Student: The target is an archaeal ribonuclease P protein component 1, part of the enzyme that trims precursor tRNA.

Its sequence is: MSMNREVLVGSDAKVIGSSNPSDVGIKGTIVDETAHMLDIEDENGTIRRIIKKNVILEIDGVHVDGMTILGRSENRIKNRIKLKRR

The starting 94-residue minibinder is: PLFMFRIRLDENILIIETESGNQFQLRIPEKYVDDMRKFVAEVKPIVEGEKLSFEEVYSIMKRLSDHLRNRYGISIPPETIIRMMGPEYEKELQ

Co-folded model of the target and the binder:
Amino acid sequence: MSMNREVLVGSDAKVIGSSNPSDVGIKGTIVDETAHMLDIEDENGTIRRIIKKNVILEIDGVHVDGMTILGRSENRIKNRIKLKRR
Amino acid sequence: PLFMFRIRLDENILIIETESGNQFQLRIPEKYVDDMRKFVAEVKPIVEGEKLSFEEVYSIMKRLSDHLRNRYGISIPPETIIRMMGPEYEKELQ
Repeated sequence: MSMNREVLVGSDAKVIGSSNPSDVGIKGTIVDETAHMLDIEDENGTIRRIIKKNVILEIDGVHVDGMTILGRSENRIKNRIKLKRR
Repeated sequence: PLFMFRIRLDENILIIETESGNQFQLRIPEKYVDDMRKFVAEVKPIVEGEKLSFEEVYSIMKRLSDHLRNRYGISIPPETIIRMMGPEYEKELQ
């Protein structure tokens, strides 16, 4: 099941898996997004840029294959399925 | 085509490395590291002992995927793992 999210910017994210070893362990707030990339700012203010298709993320407790969130948020708006945790 | 890859656990990082040098790495929560170590010990002789058909690769990744989901609550489909192992593996999914 893929997860479509209208807006990723502002969400807390953690890279739990990657085909790029340097990505694993990156965590922080998503501060920017392009069609293929995410910028994650850690608690120290360091911004790491990751390639969506190379990573598996944990976003708000949900495991997300980065391939399923390709494209910019505005292009995903019409197909959005929001999951709310209780 | 036939495939060979290595699997190991380095502290809490599961590492799958292919002959082409591609790596997939997955962080395992610390509370599950001992269990993952047992899983790796069971699988390692199977995957490093001989070359595998793609069907055998898929079966092993399904077993890993099920293990992660059922025991750790980590939902990663086997197709995702295979894609991250590199283009030579991904093309067999098509």

Where does it sit?

Tutor: Its third strand pairs with the target strand carrying I16 and S18, while a loop and its third helix cover target N54, I56, H63 and D65. All structures and outcomes here are computed predictions, plausible but untested by experiment.

Student: Each mutant edits the incumbent, the best binder so far. Is T18->D, Q25->F and A41->E a downgrade from the start?

Tutor: No, a predicted upgrade, and the new incumbent. Binder F25 keeps the backbone hydrogen bond to target S18 and the contact with P21, and adds S19. An aromatic ring against proline plausibly helps, and neither new acid steadily touches the target, but the edits share the credit.

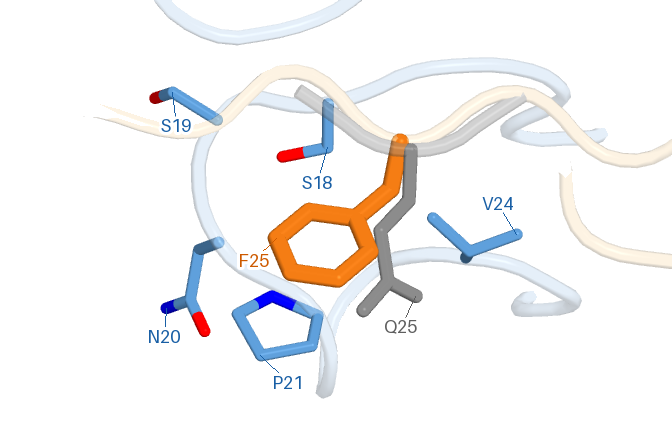
Q25->F beside target S18, S19 and P21, with the old side chain gray, the new orange and target residues blue. These views use one predicted model apiece and draw its polar contacts as dashes; the text follows the consensus of the predictions, so the two can differ.

Student: Which way do F24->N, F25->Q and S75->T shift affinity?

Tutor: Sharply downward, in prediction, with no reliable placement. Binder F24 lay against target G17 and I56, and S75 made a backbone hydrogen bond to H63. The starting design docks with Q25, so polar asparagine on a greasy patch is a suspect, though not isolated.

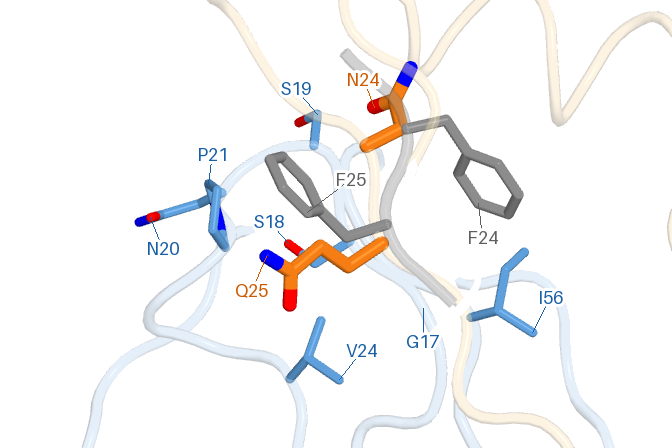
F25->Q and F24->N near target G17, S18, P21 and I56.

Student: Is F25->P predicted to bind less well than the incumbent?

Tutor: Yes, much weaker binding is predicted, and the model cannot settle on a complex. Proline lacks an amide hydrogen and distorts strands, probably spoiling the pairing with target S18.

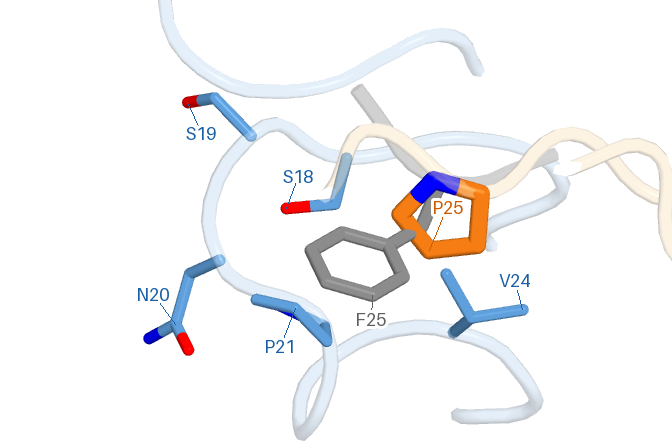
F25->P near target S18, S19 and P21.

Student: True or false: I13->F, F25->V and R83->F strengthen binding.

Tutor: False; predicted binding gets far weaker, without a dependable pose. Binder I13 only grazed target V24, but R83 supplied a salt bridge to D65 and a hydrogen bond to the K53 backbone. Phenylalanine's ring can make neither, and the ring at 25 goes too, so blame is shared.

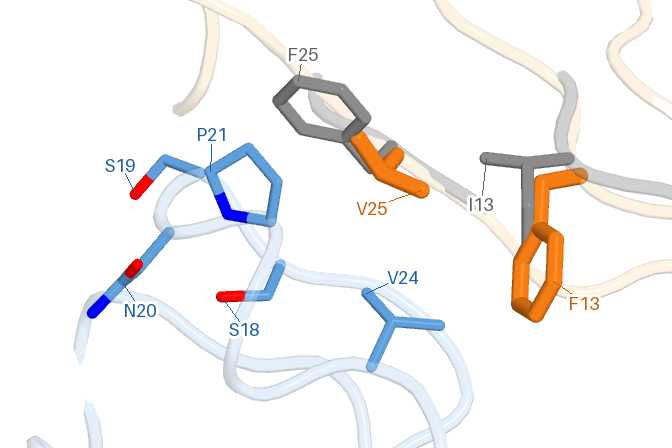
F25->V and I13->F near target S19, P21 and V24.

Student: Is F25->R a gain-of-binding mutant?

Tutor: No, it is expected to lose heavily, and its docking is uncertain. A flexible, charged chain may suit target S19 and P21 poorly, although that only partly explains the drop, since polar glutamine is tolerated in the start.

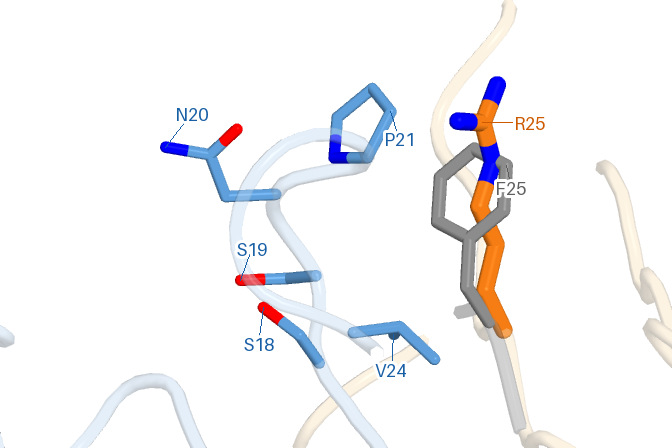
F25->R near target S18, S19 and P21.

Student: What follows from Q23->S, L26->I and I74->T?

Tutor: Decline, the model predicts. Binder L26 rested on target I16, whereas isoleucine merely brushes I16 and G17. T74 still meets H63, and position 23 stays peripheral. Binder T80 also loses packing on target D65, so looser fit may be responsible.

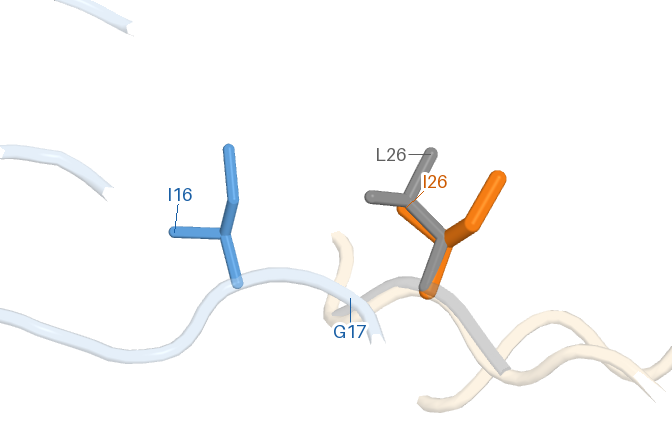
L26->I beside target I16 and G17.

Student: Is L26->K a downgrade from the incumbent?

Tutor: Yes, a large predicted downgrade, with no convincing bound arrangement. Lysine presumably brings an unpaired charge to where leucine covered hydrophobic target I16.

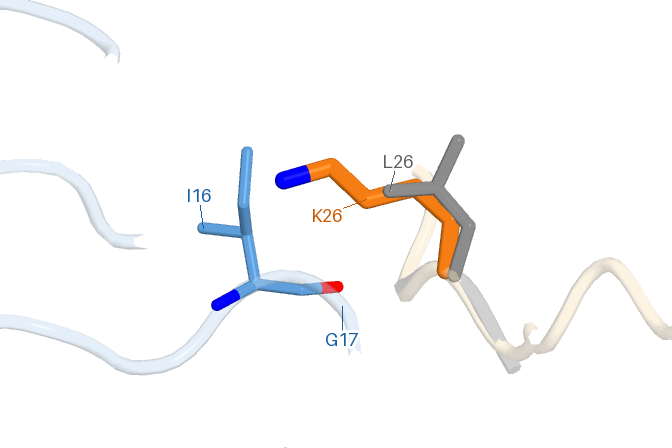
L26->K laid onto the earlier pose, beside target I16 and G17.

Student: Where do I13->T, F24->M and F25->Y take affinity?

Tutor: In neither direction; predicted affinity is about the same, so the incumbent stays. Binder Y25 preserves the bond to target S18 and the packing on S19 and P21, consistent with either ring serving. M24 touches I56 only lightly, and T13 gives up a faint contact with V24.

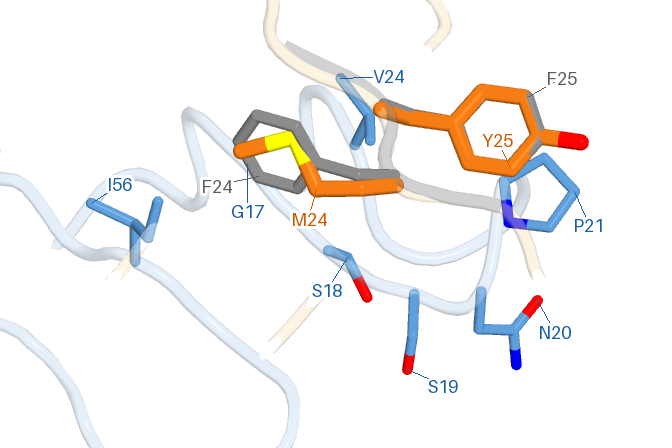
F25->Y and F24->M near target S18, S19, P21 and I56.

Student: Would one expect F24->V to bind less well?

Tutor: No, comparable binding is expected, and the edit is not kept. Valine leaves target G17 and I56 and just skims S18. Binder M84 picks up I56, perhaps compensating, though it loses S19 and N54, and binder L26 loses I16.

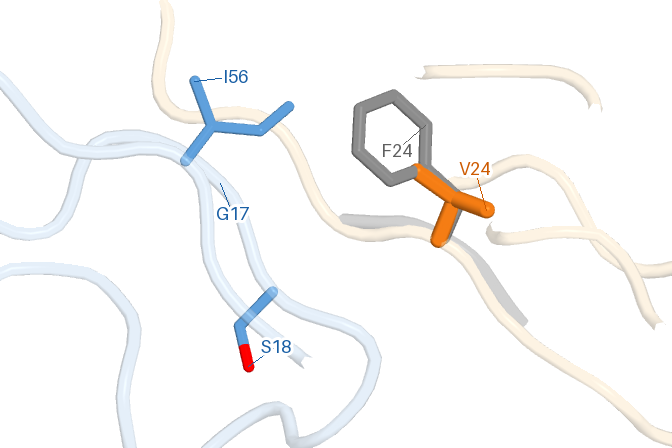
F24->V near target G17, S18 and I56.

Student: True or false: S75->N, P77->S and M84->F strengthen binding.

Tutor: True, predicted binding improves, and all three carry forward. In helix 3, binder F84 retains methionine's contacts with target S18, S19 and N54 and extends to V55 and I56. N75 keeps the backbone bond to H63, and position 77 still makes no lasting contact. Fuller packing by the ring is a plausible cause, unproven on its own.

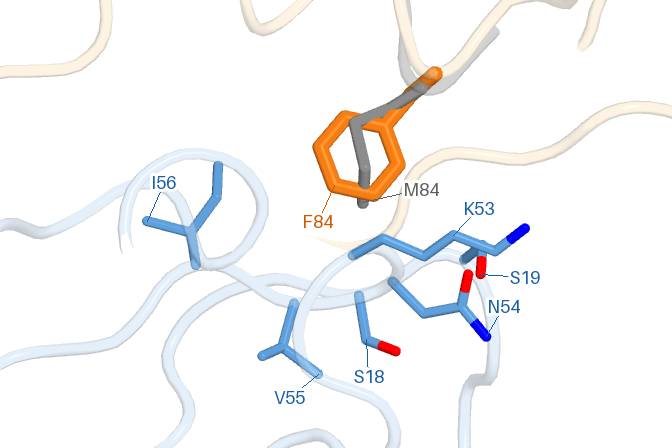
M84->F among target S18, S19, N54, V55 and I56.

Student: Does L26->Y gain binding?

Tutor: No, it loses a great deal in the model. Tyrosine keeps target I16, reaches G17 and I56, and hydrogen-bonds to H63, but binder N75 loses its backbone bond to that histidine. The bulk may displace the loop: extra contacts need not mean better fit.

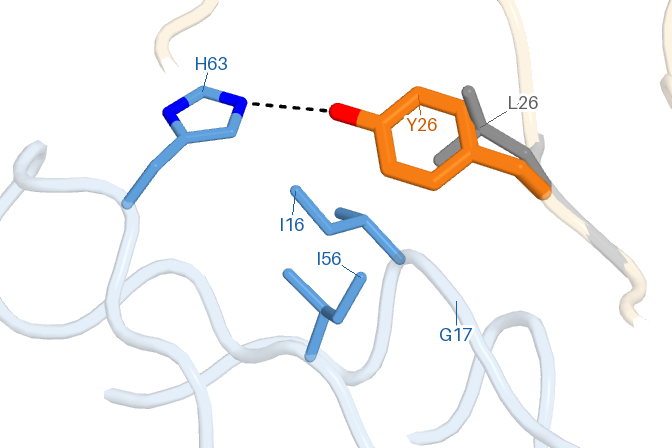
L26->Y among target I16, G17, I56 and H63.

Student: A verdict on L26->I, I74->R and E79->R?

Tutor: Decline, predicted to be steep. Binder I26 again has little hold on target I16. Position 74 moves from H63 to I16, N75 loses its bond to H63, and R79 makes no steady contact. The loop seems to lose its anchor, though no edit is isolated.

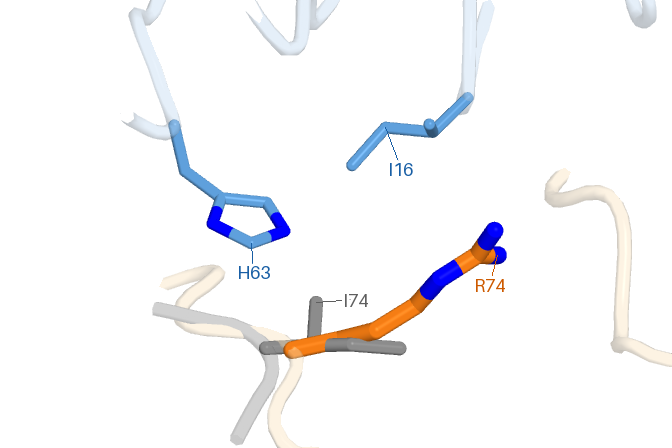
I74->R near target I16 and H63.

Student: Should I74->K count as a downgrade?

Tutor: Yes, a severe one by prediction, with no trustworthy pose. Isoleucine lay against target H63; with the arginine mutant, this suggests that a long, positive side chain fits badly here.

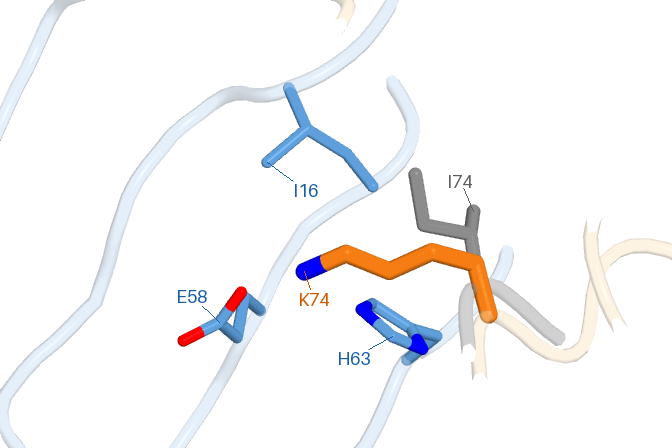
I74->K laid onto the earlier pose, near target I16, E58 and H63.

Student: Predict the direction for F24->I, F25->L and L26->M.

Tutor: Downward; computed affinity drops a long way. The binder shifts, with L25 pairing to target R5 and V7 instead of S18, M26 lying on V7 instead of I16, and I24 leaving I56. These side chains together apparently help decide which target segment the strand pairs with.

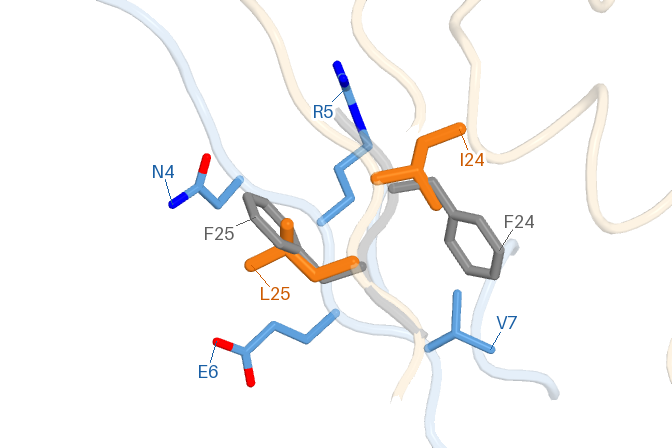
F25->L and F24->I, with the old binder laid onto the new pose, near target R5, E6 and V7.

Student: Is the mutant with Q23->R, N75->T and E79->I expected to bind less well?

Tutor: No, similar binding is predicted, so the incumbent stands. Binder R23 only grazes target S18, S19 and now P21, and position 79 stays off the target. T75 keeps the bond to H63, which uses the backbone and so may accept several side chains.

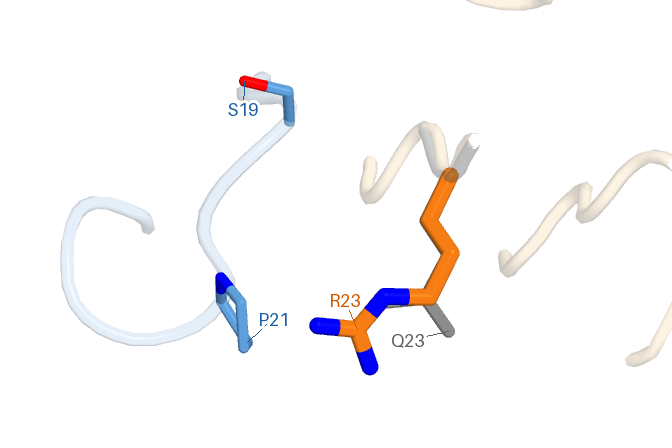
Q23->R near target S19 and P21.

Student: True or false: T80->F strengthens binding.

Tutor: False; modelled binding falls drastically, and no clear complex emerges. Threonine nestled against target I56 and D65 and hydrogen-bonded to the latter. Phenylalanine has no hydroxyl and is probably too large.

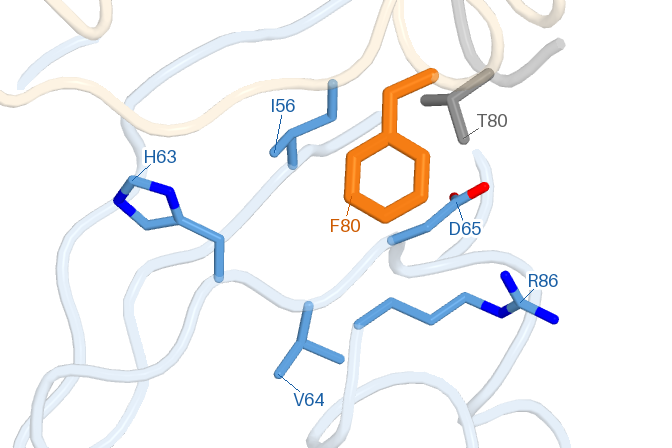
T80->F near target I56, H63 and D65.

Student: Do N75->R, T80->I and F84->M make a gain-of-binding mutant?

Tutor: No, a large loss is predicted. Binder I80 still meets target I56 and D65 but cannot hydrogen-bond, R75 loses the backbone bond to H63, and M84 lets go of S19. The missing hydrogen bonds may matter, but the effects cannot be separated.

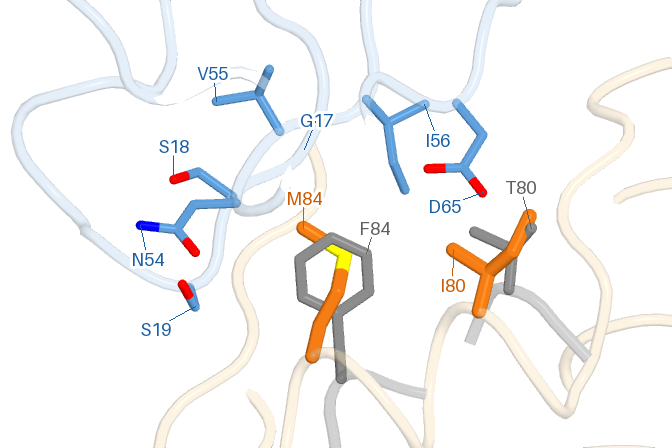
F84->M and T80->I near target S19, N54, I56 and D65.

Student: Describe the consequence of F24->A.

Tutor: Decline, and a large computed one. Alanine abandons target I56, and binder L26 loses I16. The earlier valine mutant loses those contacts too without harm, so they do not explain this. Alanine may be too small to support the strand or the binder's core.

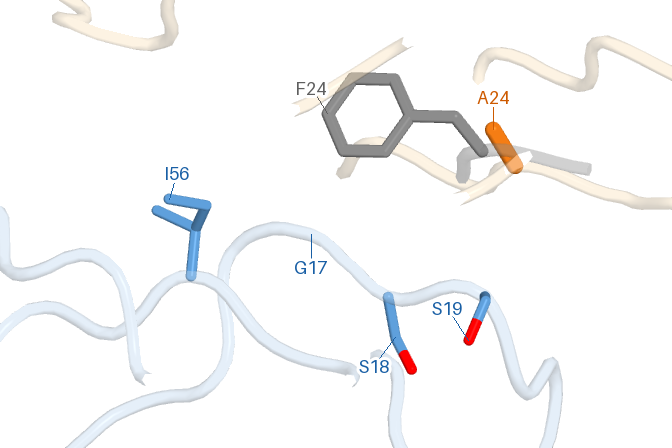
F24->A near target G17, S18 and I56.

Student: Is R27->E a downgrade from the incumbent?

Tutor: No, a predicted upgrade, and it is kept. Glutamate gives up arginine's packing on target I16 and V24, retains the backbone bond to I16, and forms a salt bridge with K14. Placing a negative charge beside that lysine likely accounts for the gain.

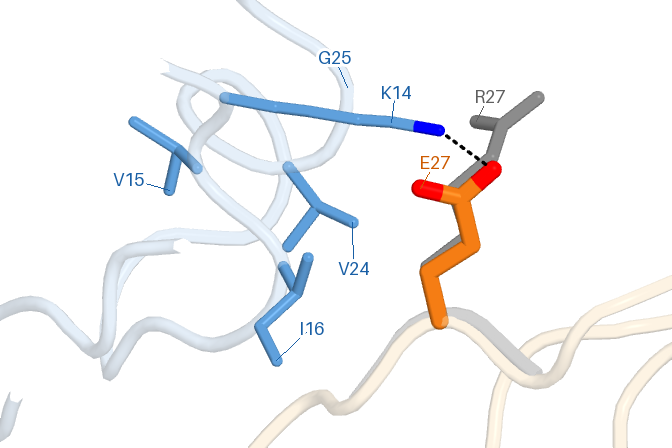
R27->E near target K14, I16 and V24.

Student: Which design is best overall?

Tutor: That one, which carries T18->D, Q25->F, R27->E, A41->E, S75->N, P77->S and M84->F. It is predicted to bind far better than the start, with a confidently modelled interface.

Its sequence is: PLFMFRIRLDENILIIEDESGNQFFLEIPEKYVDDMRKFVEEVKPIVEGEKLSFEEVYSIMKRLSDHLRNRYGINISPETIIRFMGPEYEKELQ

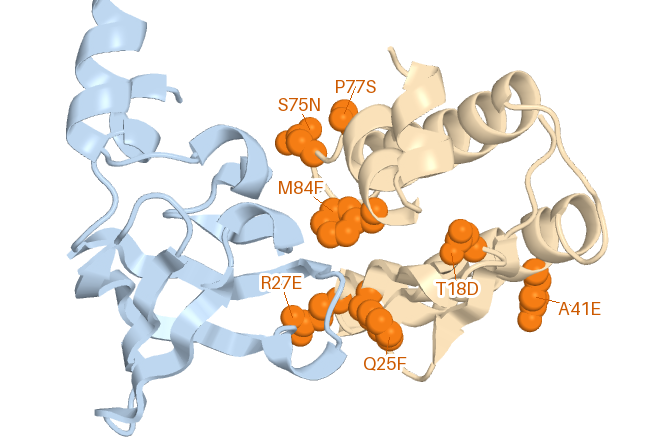
The whole final complex, target pale blue and binder pale orange, with side chains that differ from the start as orange spheres.

Student: What does this target want from a binder?

Tutor: The predictions favor a strand whose positions 25 and 27 pair with the backbone of target S18 and I16. It does best with a hydrophobic residue larger than alanine at 24, an aromatic ring at 25 against P21, leucine at 26 on I16, and glutamate at 27 facing K14.

In the binder's loop, they favor isoleucine at 74 and a backbone bond from 75 to target H63, with I76 on I56. In helix 3, they favor small, hydrogen-bonding T80 and positive R83 at target D65, and F84 spanning S18 to I56, though the evidence for 83 and 84 comes from combined edits. They disfavor proline or arginine at 25, lysine at 26 or 74, and bulky rings at 26 or 80.